# A minibinder against ribosomal protein uS11

The binder covered a face of β-strands and its flanking loops on the small ribosomal subunit protein uS11 from Thermosipho africanus. This surface combined exposed hydrophobic side chains with threonines, a histidine and several lysines. None of the binders described here was made or assayed, so all structures and binding effects are predictions.

Target sequence: MAKKTRRVVKRKKKLTVDRGVVHIKSTYNNTIITLTDPDGKVITWGSGGTAGFQGTRKGTPYAAQLAADQVAKEAVKLGMKKVDILVKGPGSGREAAIRTFQAAGLEIGVIKDVTPIPFNGCRPKKKRV

Starting binder, 63 residues: PSYEEARSIAREIIEEVKEEYPNASRNEFEYYSIKRLMEFLKENPEYDVTYMLDVLLEELEQQ

Here is the predicted structure of the unmutated complex.
């Protein structure tokens, strides 16, 4: 039934995460890739460490590629079709990660560099509490 | 969350990792701290992942 009456199945089916947000934090020493739903809830993540690298190798483009691949595979398993990409940081792994998500078959929506990030409780209030 | 709240969460995570893995190398310590933060964020989706990660990494550098 699910495949023939897609409209009905869509209305009641468990949340297949068809859309998500990939957060790429790229530093000189690591690349950390976090997959969230559109509301920002963490689904899975990867990094140079989860890709099996240790030491300073975690910040290389290759480590970023492997970390992104791990995350992209999980996104595909969840049925995700489209992701927006938010990138922060100067590291060289950011492009490798982006290319990896493209190669996994995910549709890439927005790619945005969010350095700096405007959100509540961080910058606009000038409170140093 | 406020900056001081975010720092408090990051420091608590770091202390828990130090207690659980007292013999961890610097790289293992970083990995476990990030893992712990992600576990926290899964249960507390109101916290922004990019912001909390920035704060955690900042605190780790001060160790």
């Amino acid at each position: 039934m699910a495949k023939k009456t897609r409209r009905v199945v869509k209305r009641k089916k468990k949340l297949t995460v068809d859309r998500g947000v990939v957060h790429i934090k790229s530093t000189y020493n690591n690349t950390i890739i976090t997959l969230t739903d559109p509301d920002g809830k963490v689904i899975t993540w990867g990094s140079g460490g989860t890709a099996g690298f240790q030491g300073t190798r975690k910040g290389t483009p290759y480590a970023a590629q492997l970390a992104a691949d791990q995350v992209a595979k999980e996104a595909v398993k969840l049925g995700m079709k489209k992701v927006d990409i938010l990138v922060k940081g100067p590291g060289s792994g950011r492009e490798a990660a982006i290319r990896t998500f493209q190669a996994a078959g995910l549709e890439i929506g927005v790619i945005k560099d969010v350095t700096p990030i405007p959100f509540n409780g961080c910058r606009p209030k000038k409170k140093r509490v | 969350p406020s900056y001081e709240e975010a720092r408090s969460i990051a420091r608590e995570i770091i202390e828990e990792v130090k207690e659980e893995y007292p013999n961890a190398s610097r790289n293992e310590f970083e990995y476990y701290s990030i893992k712990r933060l992600m576990e926290f964020l899964k249960e507390n989706p109101e916290y922004d992942v990019t912001y909390m990660l920035d704060v955690l990494l900042e605190e780790l550098e001060q160790q």

In the starting model, the binder's second helix laid Tyr31, Ile34, Lys35 and Met38 around target Trp45, with Leu41 and Lys42 against target Val42. Earlier in that helix, Asn27 and Glu30 engaged target Lys58. The third helix brought Val49 and Thr50 to target His23, Leu53 and Leu57 to target Lys25 and Ile32, and Asp54 to target Lys25 and Lys88. Each design was built from, and compared with, the best one so far, called the reference.

## 1. Val49Glu and Asp54Leu

The predicted effect of Val49Glu with Asp54Leu on binding was strongly unfavorable. In the binder's third helix, Val49 had rested against target His23, Thr34 and Val42, while Asp54 formed salt bridges with target Lys25 and Lys88. The variant could not be placed reliably on the target. Burying a carboxylate and removing the lysines' charge partner were both plausible costs, but their shares could not be separated.

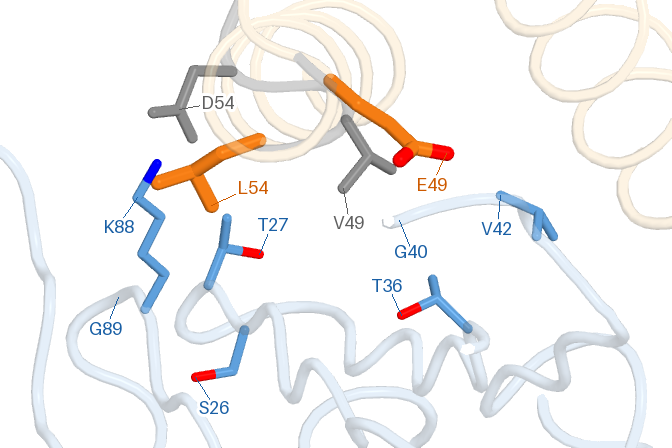
Val49Glu and Asp54Leu, with old side chains in gray, new ones in orange, and target residues including Thr36, Val42 and Lys88 in blue. Throughout, dashed lines are the polar contacts of just the one model drawn; the description keeps to bonds found in a majority of the models.

## 2. Tyr3Thr

Had Tyr3Thr been made, binding would probably have been much the same, according to the prediction. This position in the binder's first helix had no persistent contact with the target as either tyrosine or threonine, which likely explained why the ring was dispensable. The starting binder remained the reference.

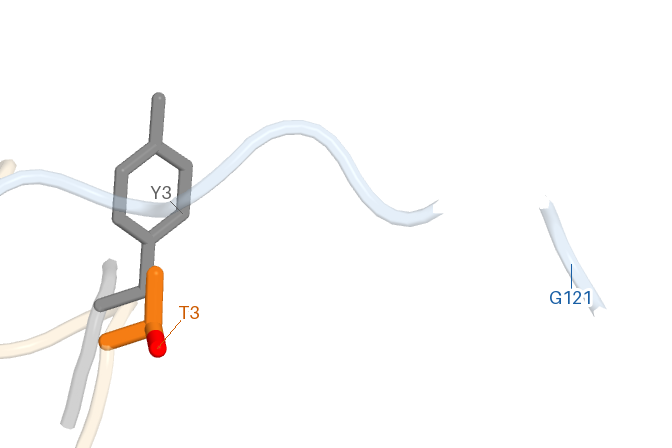
Tyr3Thr, shown with target Gly121.

## 3. Lys35Arg

The Lys35Arg variant's affinity was estimated to be close to that of the reference. Both side chains leaned from the second helix onto target Trp45. Arginine preserved the positive charge and a long stem that could lie along an indole ring, so it apparently did the same job. It was not retained.

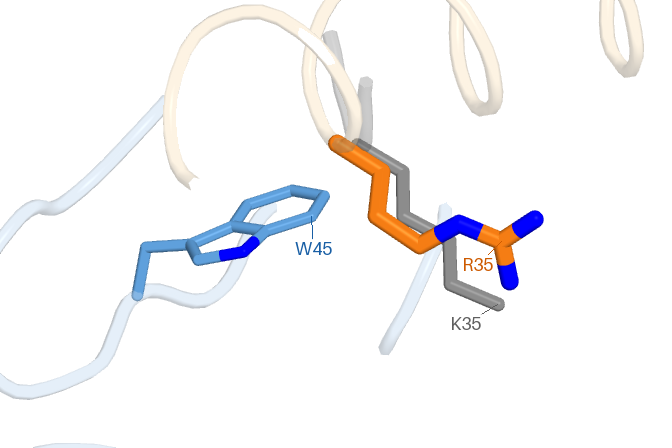
Lys35Arg, shown with target Trp45.

## 4. Asn27Gln

With Asn27Gln, computed affinity was maintained, and the reference stood. Asn27, in the binder's second helix, had touched and hydrogen-bonded to target Lys58. The longer glutamine instead lay against target Gln54 and hydrogen-bonded to the backbone of Gly55. This looked like an even trade of polar partners.

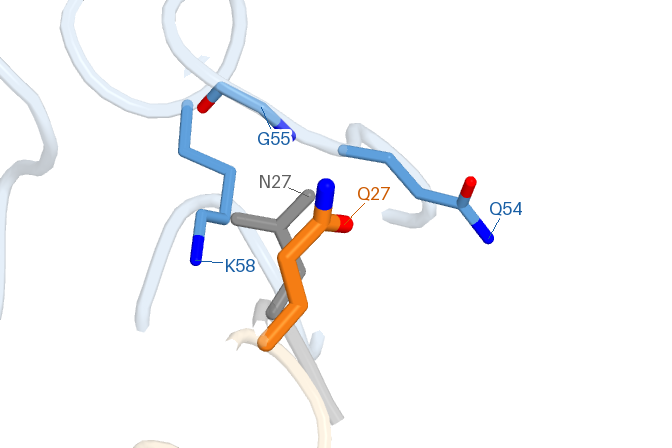
Asn27Gln, shown with target Gln54, Gly55 and Lys58.

## 5. Asn27Asp

Asn27Asp had a favorable predicted effect on binding. Like glutamine, aspartate reached target Gln54 and hydrogen-bonded to the Gly55 backbone, but it also formed a salt bridge with target Lys58, where asparagine had offered a neutral hydrogen bond. Since aspartate and asparagine are nearly the same size, the negative charge was the likely source of the gain. This design became the reference.

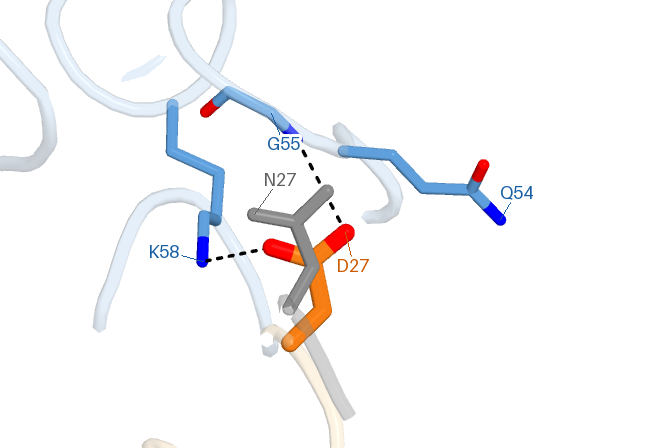
Asn27Asp, shown with target Gln54, Gly55 and Lys58.

## 6. Asp27Asn and Lys42Glu

Making Asp27Asn and Lys42Glu together was expected to compromise binding. The restored asparagine hydrogen-bonded to target Lys58 but gave up the salt bridge and the contacts with target Gln54 and Gly55. Farther along the second helix, residue 42 left target Val42 and, as glutamate, paired with target Lys13. Undoing the previous gain could have accounted for the loss, and the new ion pair evidently did not make up for it, although its own effect was not isolated. The reference kept Asp27 and Lys42.

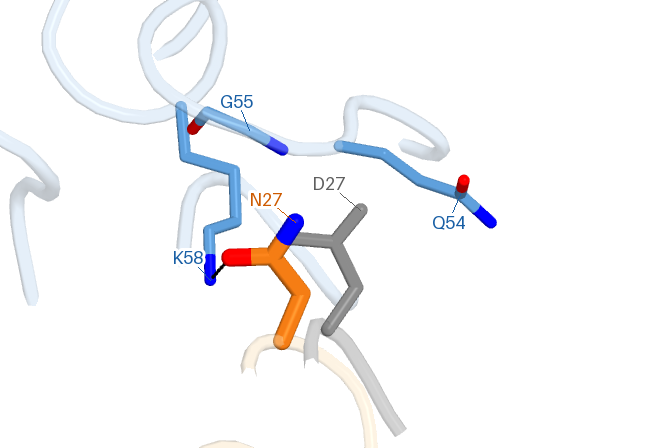
Asp27Asn, shown with target Gln54, Gly55 and Lys58.

## 7. Val49Tyr

The estimated affinity of the Val49Tyr variant was lower than that of the reference. Tyrosine preserved valine's contacts with target His23 and Thr34 and added a hydrogen bond to Thr34, but the neighboring binder residue, Thr50, lost its hydrogen bond to target His23. The large ring may have disturbed the seating of the third helix at a spot better suited to a compact side chain. Valine stayed.

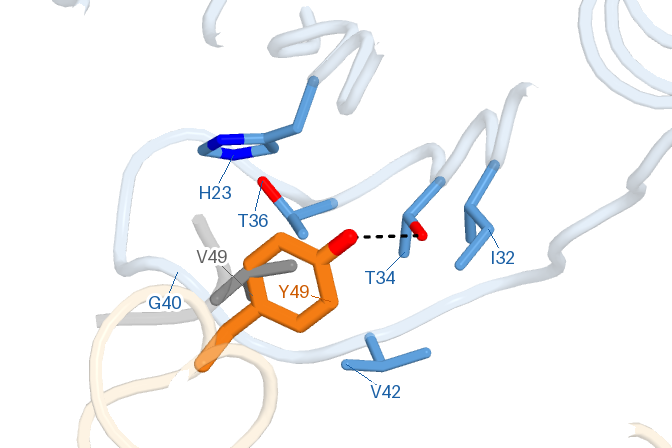
Val49Tyr, shown with target residues including His23, Thr34 and Val42.

## 8. Lys42Gln

Predicted affinity held steady with Lys42Gln. Glutamine remained against target Val42, as lysine had been, and added a hydrogen bond to the backbone of target Ile43. Such a bond often just replaces one with water, which may be why it brought no clear benefit. The substitution was not carried forward.

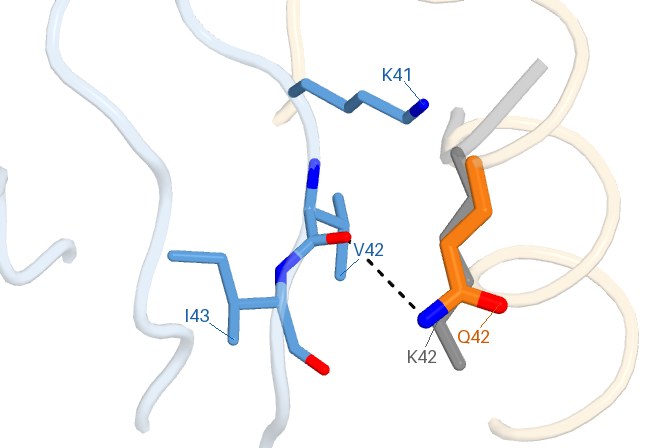
Lys42Gln, shown with target Lys41, Val42 and Ile43.

## 9. Asp27Ile

The computed effect of Asp27Ile on binding was unfavorable. Aspartate's interactions with target Gln54, Gly55 and Lys58 disappeared, isoleucine found no lasting partner, and the binder shifted on the target. A branched hydrocarbon can neither pair with lysine nor hydrogen-bond to a backbone, so the result fitted a preference for polar chemistry here. Asp27 was kept.

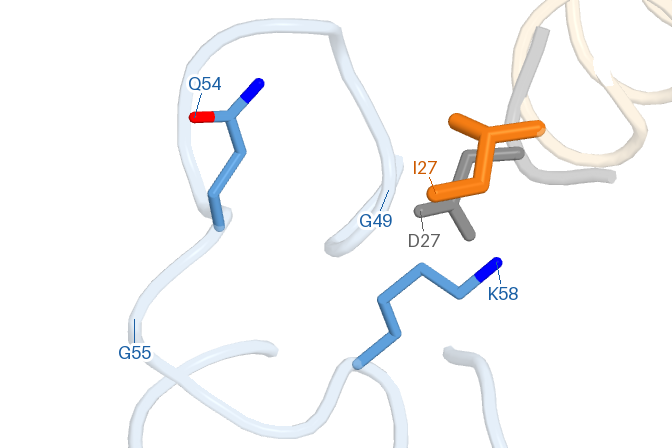
Asp27Ile, shown with target Gly49, Gln54, Gly55 and Lys58.

## 10. Pro45Ala

Introducing Pro45Ala was expected to leave binding essentially untouched. In the loop between the binder's second and third helices, alanine met target Lys41 just as proline had, and binder Asp54 picked up a packing contact with target Lys25. The loop did not appear to depend on proline's rigidity, but with no clear gain the reference was unchanged.

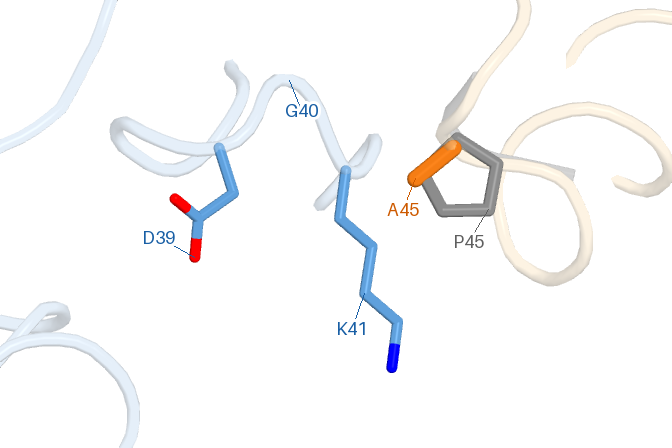
Pro45Ala, shown with target Asp39, Gly40 and Lys41.

## 11. Met38Gly

The Met38Gly variant's affinity was estimated to fall below that of the reference. From the second helix, methionine had stretched across target Thr34, Val42 and Trp45, whereas glycine only grazed Val42. Removing the side chain probably left a gap over this largely hydrophobic patch, and glycine may also have loosened the helix. Methionine remained.

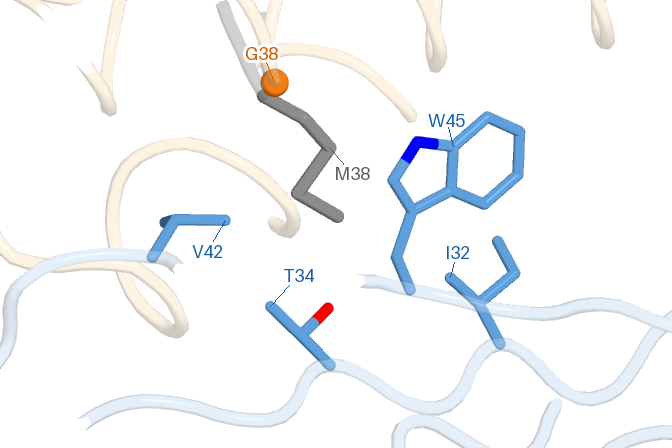
Met38Gly, shown with target Ile32, Thr34, Val42 and Trp45.

## 12. Tyr51Phe

Modelled affinity was preserved with Tyr51Phe. Neither ring at this third-helix position made a sustained contact with the target, so the hydroxyl seemed to matter little. The binder did settle in a different position, a movement the local contacts did not explain. The substitution was not adopted.

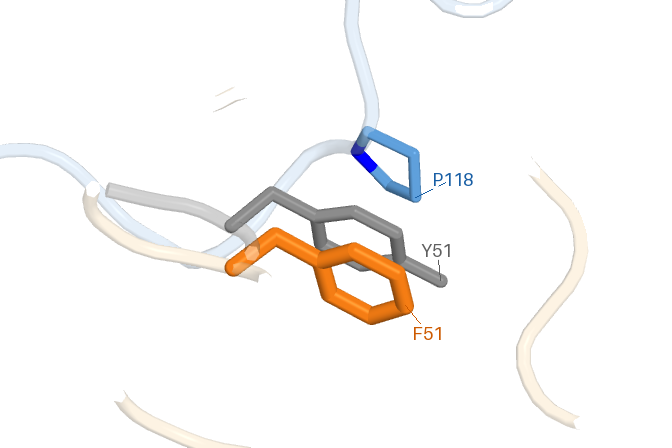
Tyr51Phe, shown with target Pro118.

## 13. Leu41Glu and Leu53Glu

Together, Leu41Glu and Leu53Glu had a severely unfavorable predicted effect. Leu41 in the binder's second helix had covered target Val42, and Leu53 in the third had lain against target Lys25 and Ile32. With both replaced, no dependable bound arrangement emerged. The cost of stripping water from carboxylates against nonpolar surface was a likely cause, even with a lysine nearby, though neither substitution could be blamed individually. Both were discarded.

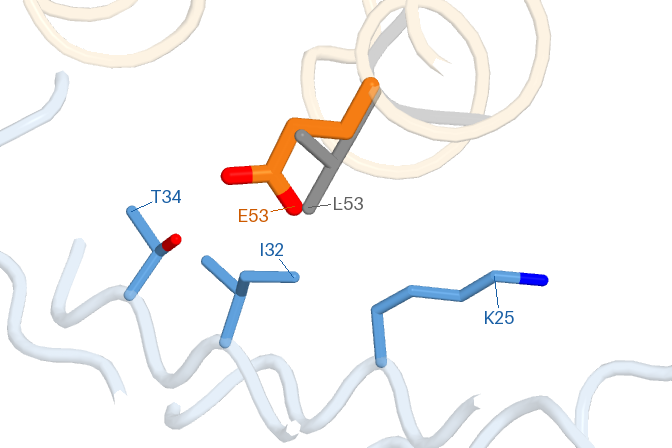
Leu53Glu, with the variant superimposed on the earlier design's pose, shown with target Lys25, Ile32 and Thr34.

## 14. Thr50Phe

Had Thr50Phe been made in the binder, the prediction was that binding would have improved. Threonine had hydrogen-bonded to target His23 and touched target Lys88. Phenylalanine gave up that bond but spread from the third helix over target His23, Ile24 and Lys25 on one strand, Leu86, Val87 and Lys88 on another, and Val114 in a loop. Burial of this broad patch probably outweighed both the missing hydrogen bond and the loss of binder Asp54's packing against target Lys88. The design, carrying Asp27 and Phe50, became the reference.

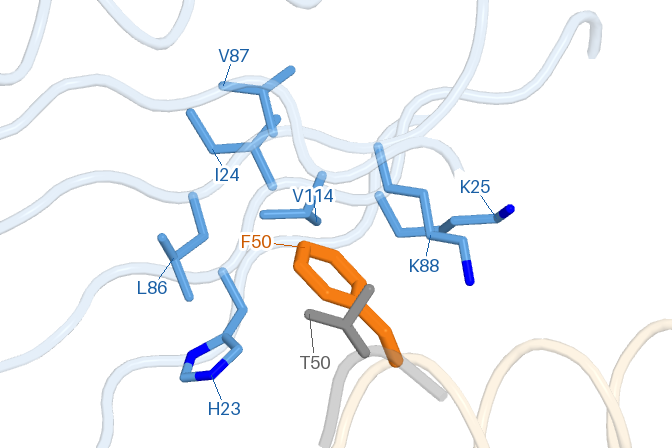
Binder Thr50Phe, shown with target His23, Ile24, Lys25, Leu86, Val87, Lys88 and Val114.

## 15. Lys42Arg and Glu59Val

With Lys42Arg and Glu59Val, estimated affinity stayed near that of the reference. Arginine kept lysine's contact with target Val42 and extended to target Lys41, while position 59 in the binder's third helix had no regular target partner before or after. The added contact at the rim was perhaps too modest to matter, and neither substitution was kept.

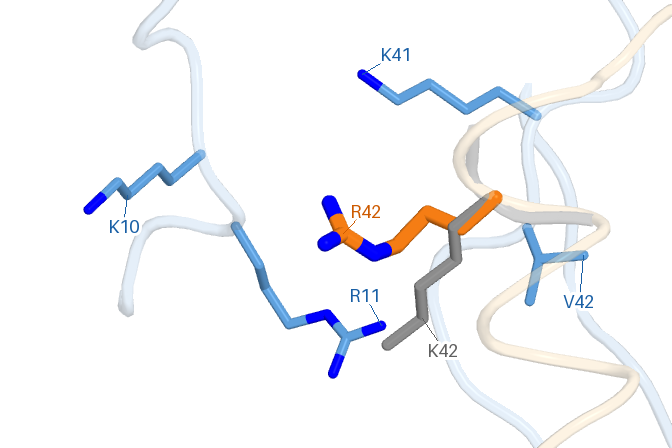
Lys42Arg, with the old binder superimposed on the new pose, shown with target Lys10, Arg11, Lys41 and Val42.

## 16. Tyr31His and Leu41Ile

With Tyr31His and Leu41Ile, both in the second helix, predicted affinity increased. Histidine stayed against target Trp45 but lost tyrosine's contact with the target's Thr50, and isoleucine took over leucine's place on target Val42. Nearby, binder Lys42 gained a contact with target Lys41, and binder Pro45 with target Gly40. A closer fit against that target loop may have helped, since the contacts of the substituted residues did not themselves explain the gain. Neither substitution was examined alone, and both passed into the new reference.

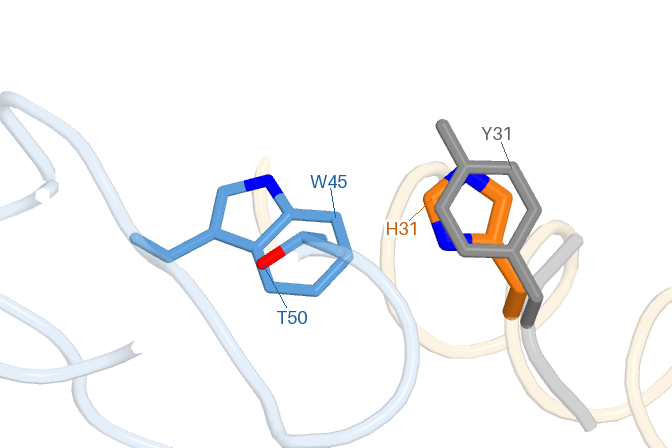
Tyr31His, shown with the target's Trp45 and Thr50.

## 17. Lys42Arg

On its own, Lys42Arg had essentially no predicted effect on binding. Lysine in this reference touched target Lys41 and Val42, whereas arginine touched only Lys41. As with glutamine earlier, the position seemed to accept another long polar side chain without rewarding it, and lysine was retained.

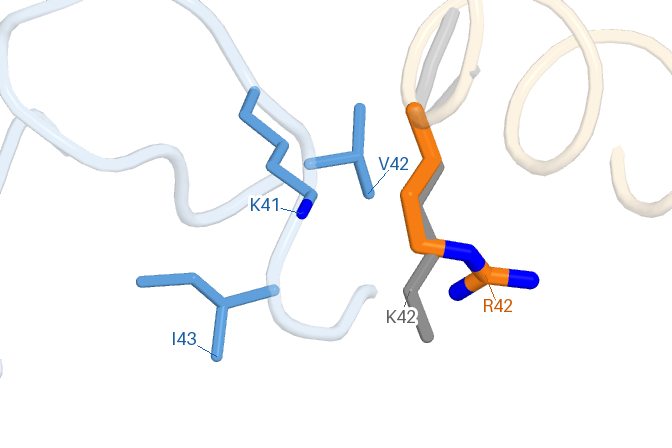
Lys42Arg, shown with target Lys41, Val42 and Ile43.

## The final binder and what the target favored

The best binder overall was design 16, which carried Asn27Asp, Tyr31His, Leu41Ile and Thr50Phe. It was predicted to bind far better than the starting sequence, and its interface was modelled with confidence.

Final sequence: PSYEEARSIAREIIEEVKEEYPNASRDEFEHYSIKRLMEFIKENPEYDVFYMLDVLLEELEQQ

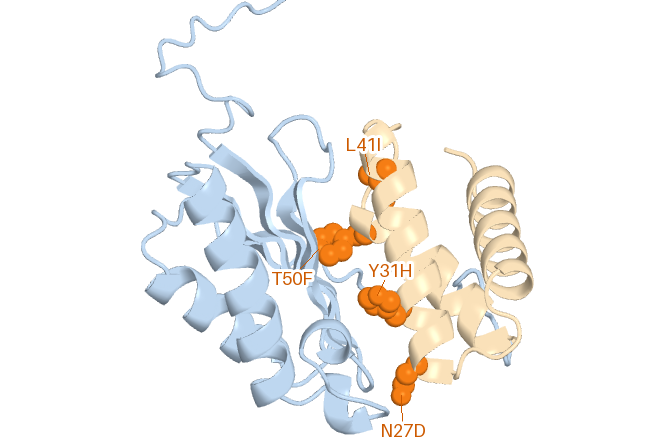
The whole final complex, with the target in pale blue, the binder in pale orange, and side chains that differ from the start as orange spheres.

The predictions favored a hydrophobic center on the binder. Met38 spanned target Thr34, Val42 and Trp45, Ile41 covered target Val42, and Ile34, Leu53 and Leu57 gathered around target Ile32, although binder positions 34 and 57 were never varied. On the third helix, neighboring positions had different needs: compact valine suited position 49, while a large aromatic ring at 50 filled the patch around target His23, Leu86 and Lys88. His31, beside target Trp45, was supported only in combination with Ile41.

Around that center, the models favored carboxylates facing target lysines. The clearest case was binder Asp27, which paired with target Lys58 while hydrogen-bonding to the Gly55 backbone. Binder Glu30 also paired with target Lys58, and binder Asp54 with target Lys25 and Lys88, though their individual contributions were not established. Binder positions 3, 35, 42, 45, 51 and 59 offered no clear gain with the residues tried.

The predictions argued against removing the side chain at binder position 38, replacing the aspartate at 27 with a neutral or hydrophobic residue, or crowding position 49 with tyrosine. The largest predicted losses came from the paired substitutions that put glutamate into hydrophobic interface positions, so the favored binder kept positions 41, 49 and 53 nonpolar and placed its acidic groups around them, within reach of the target's lysines.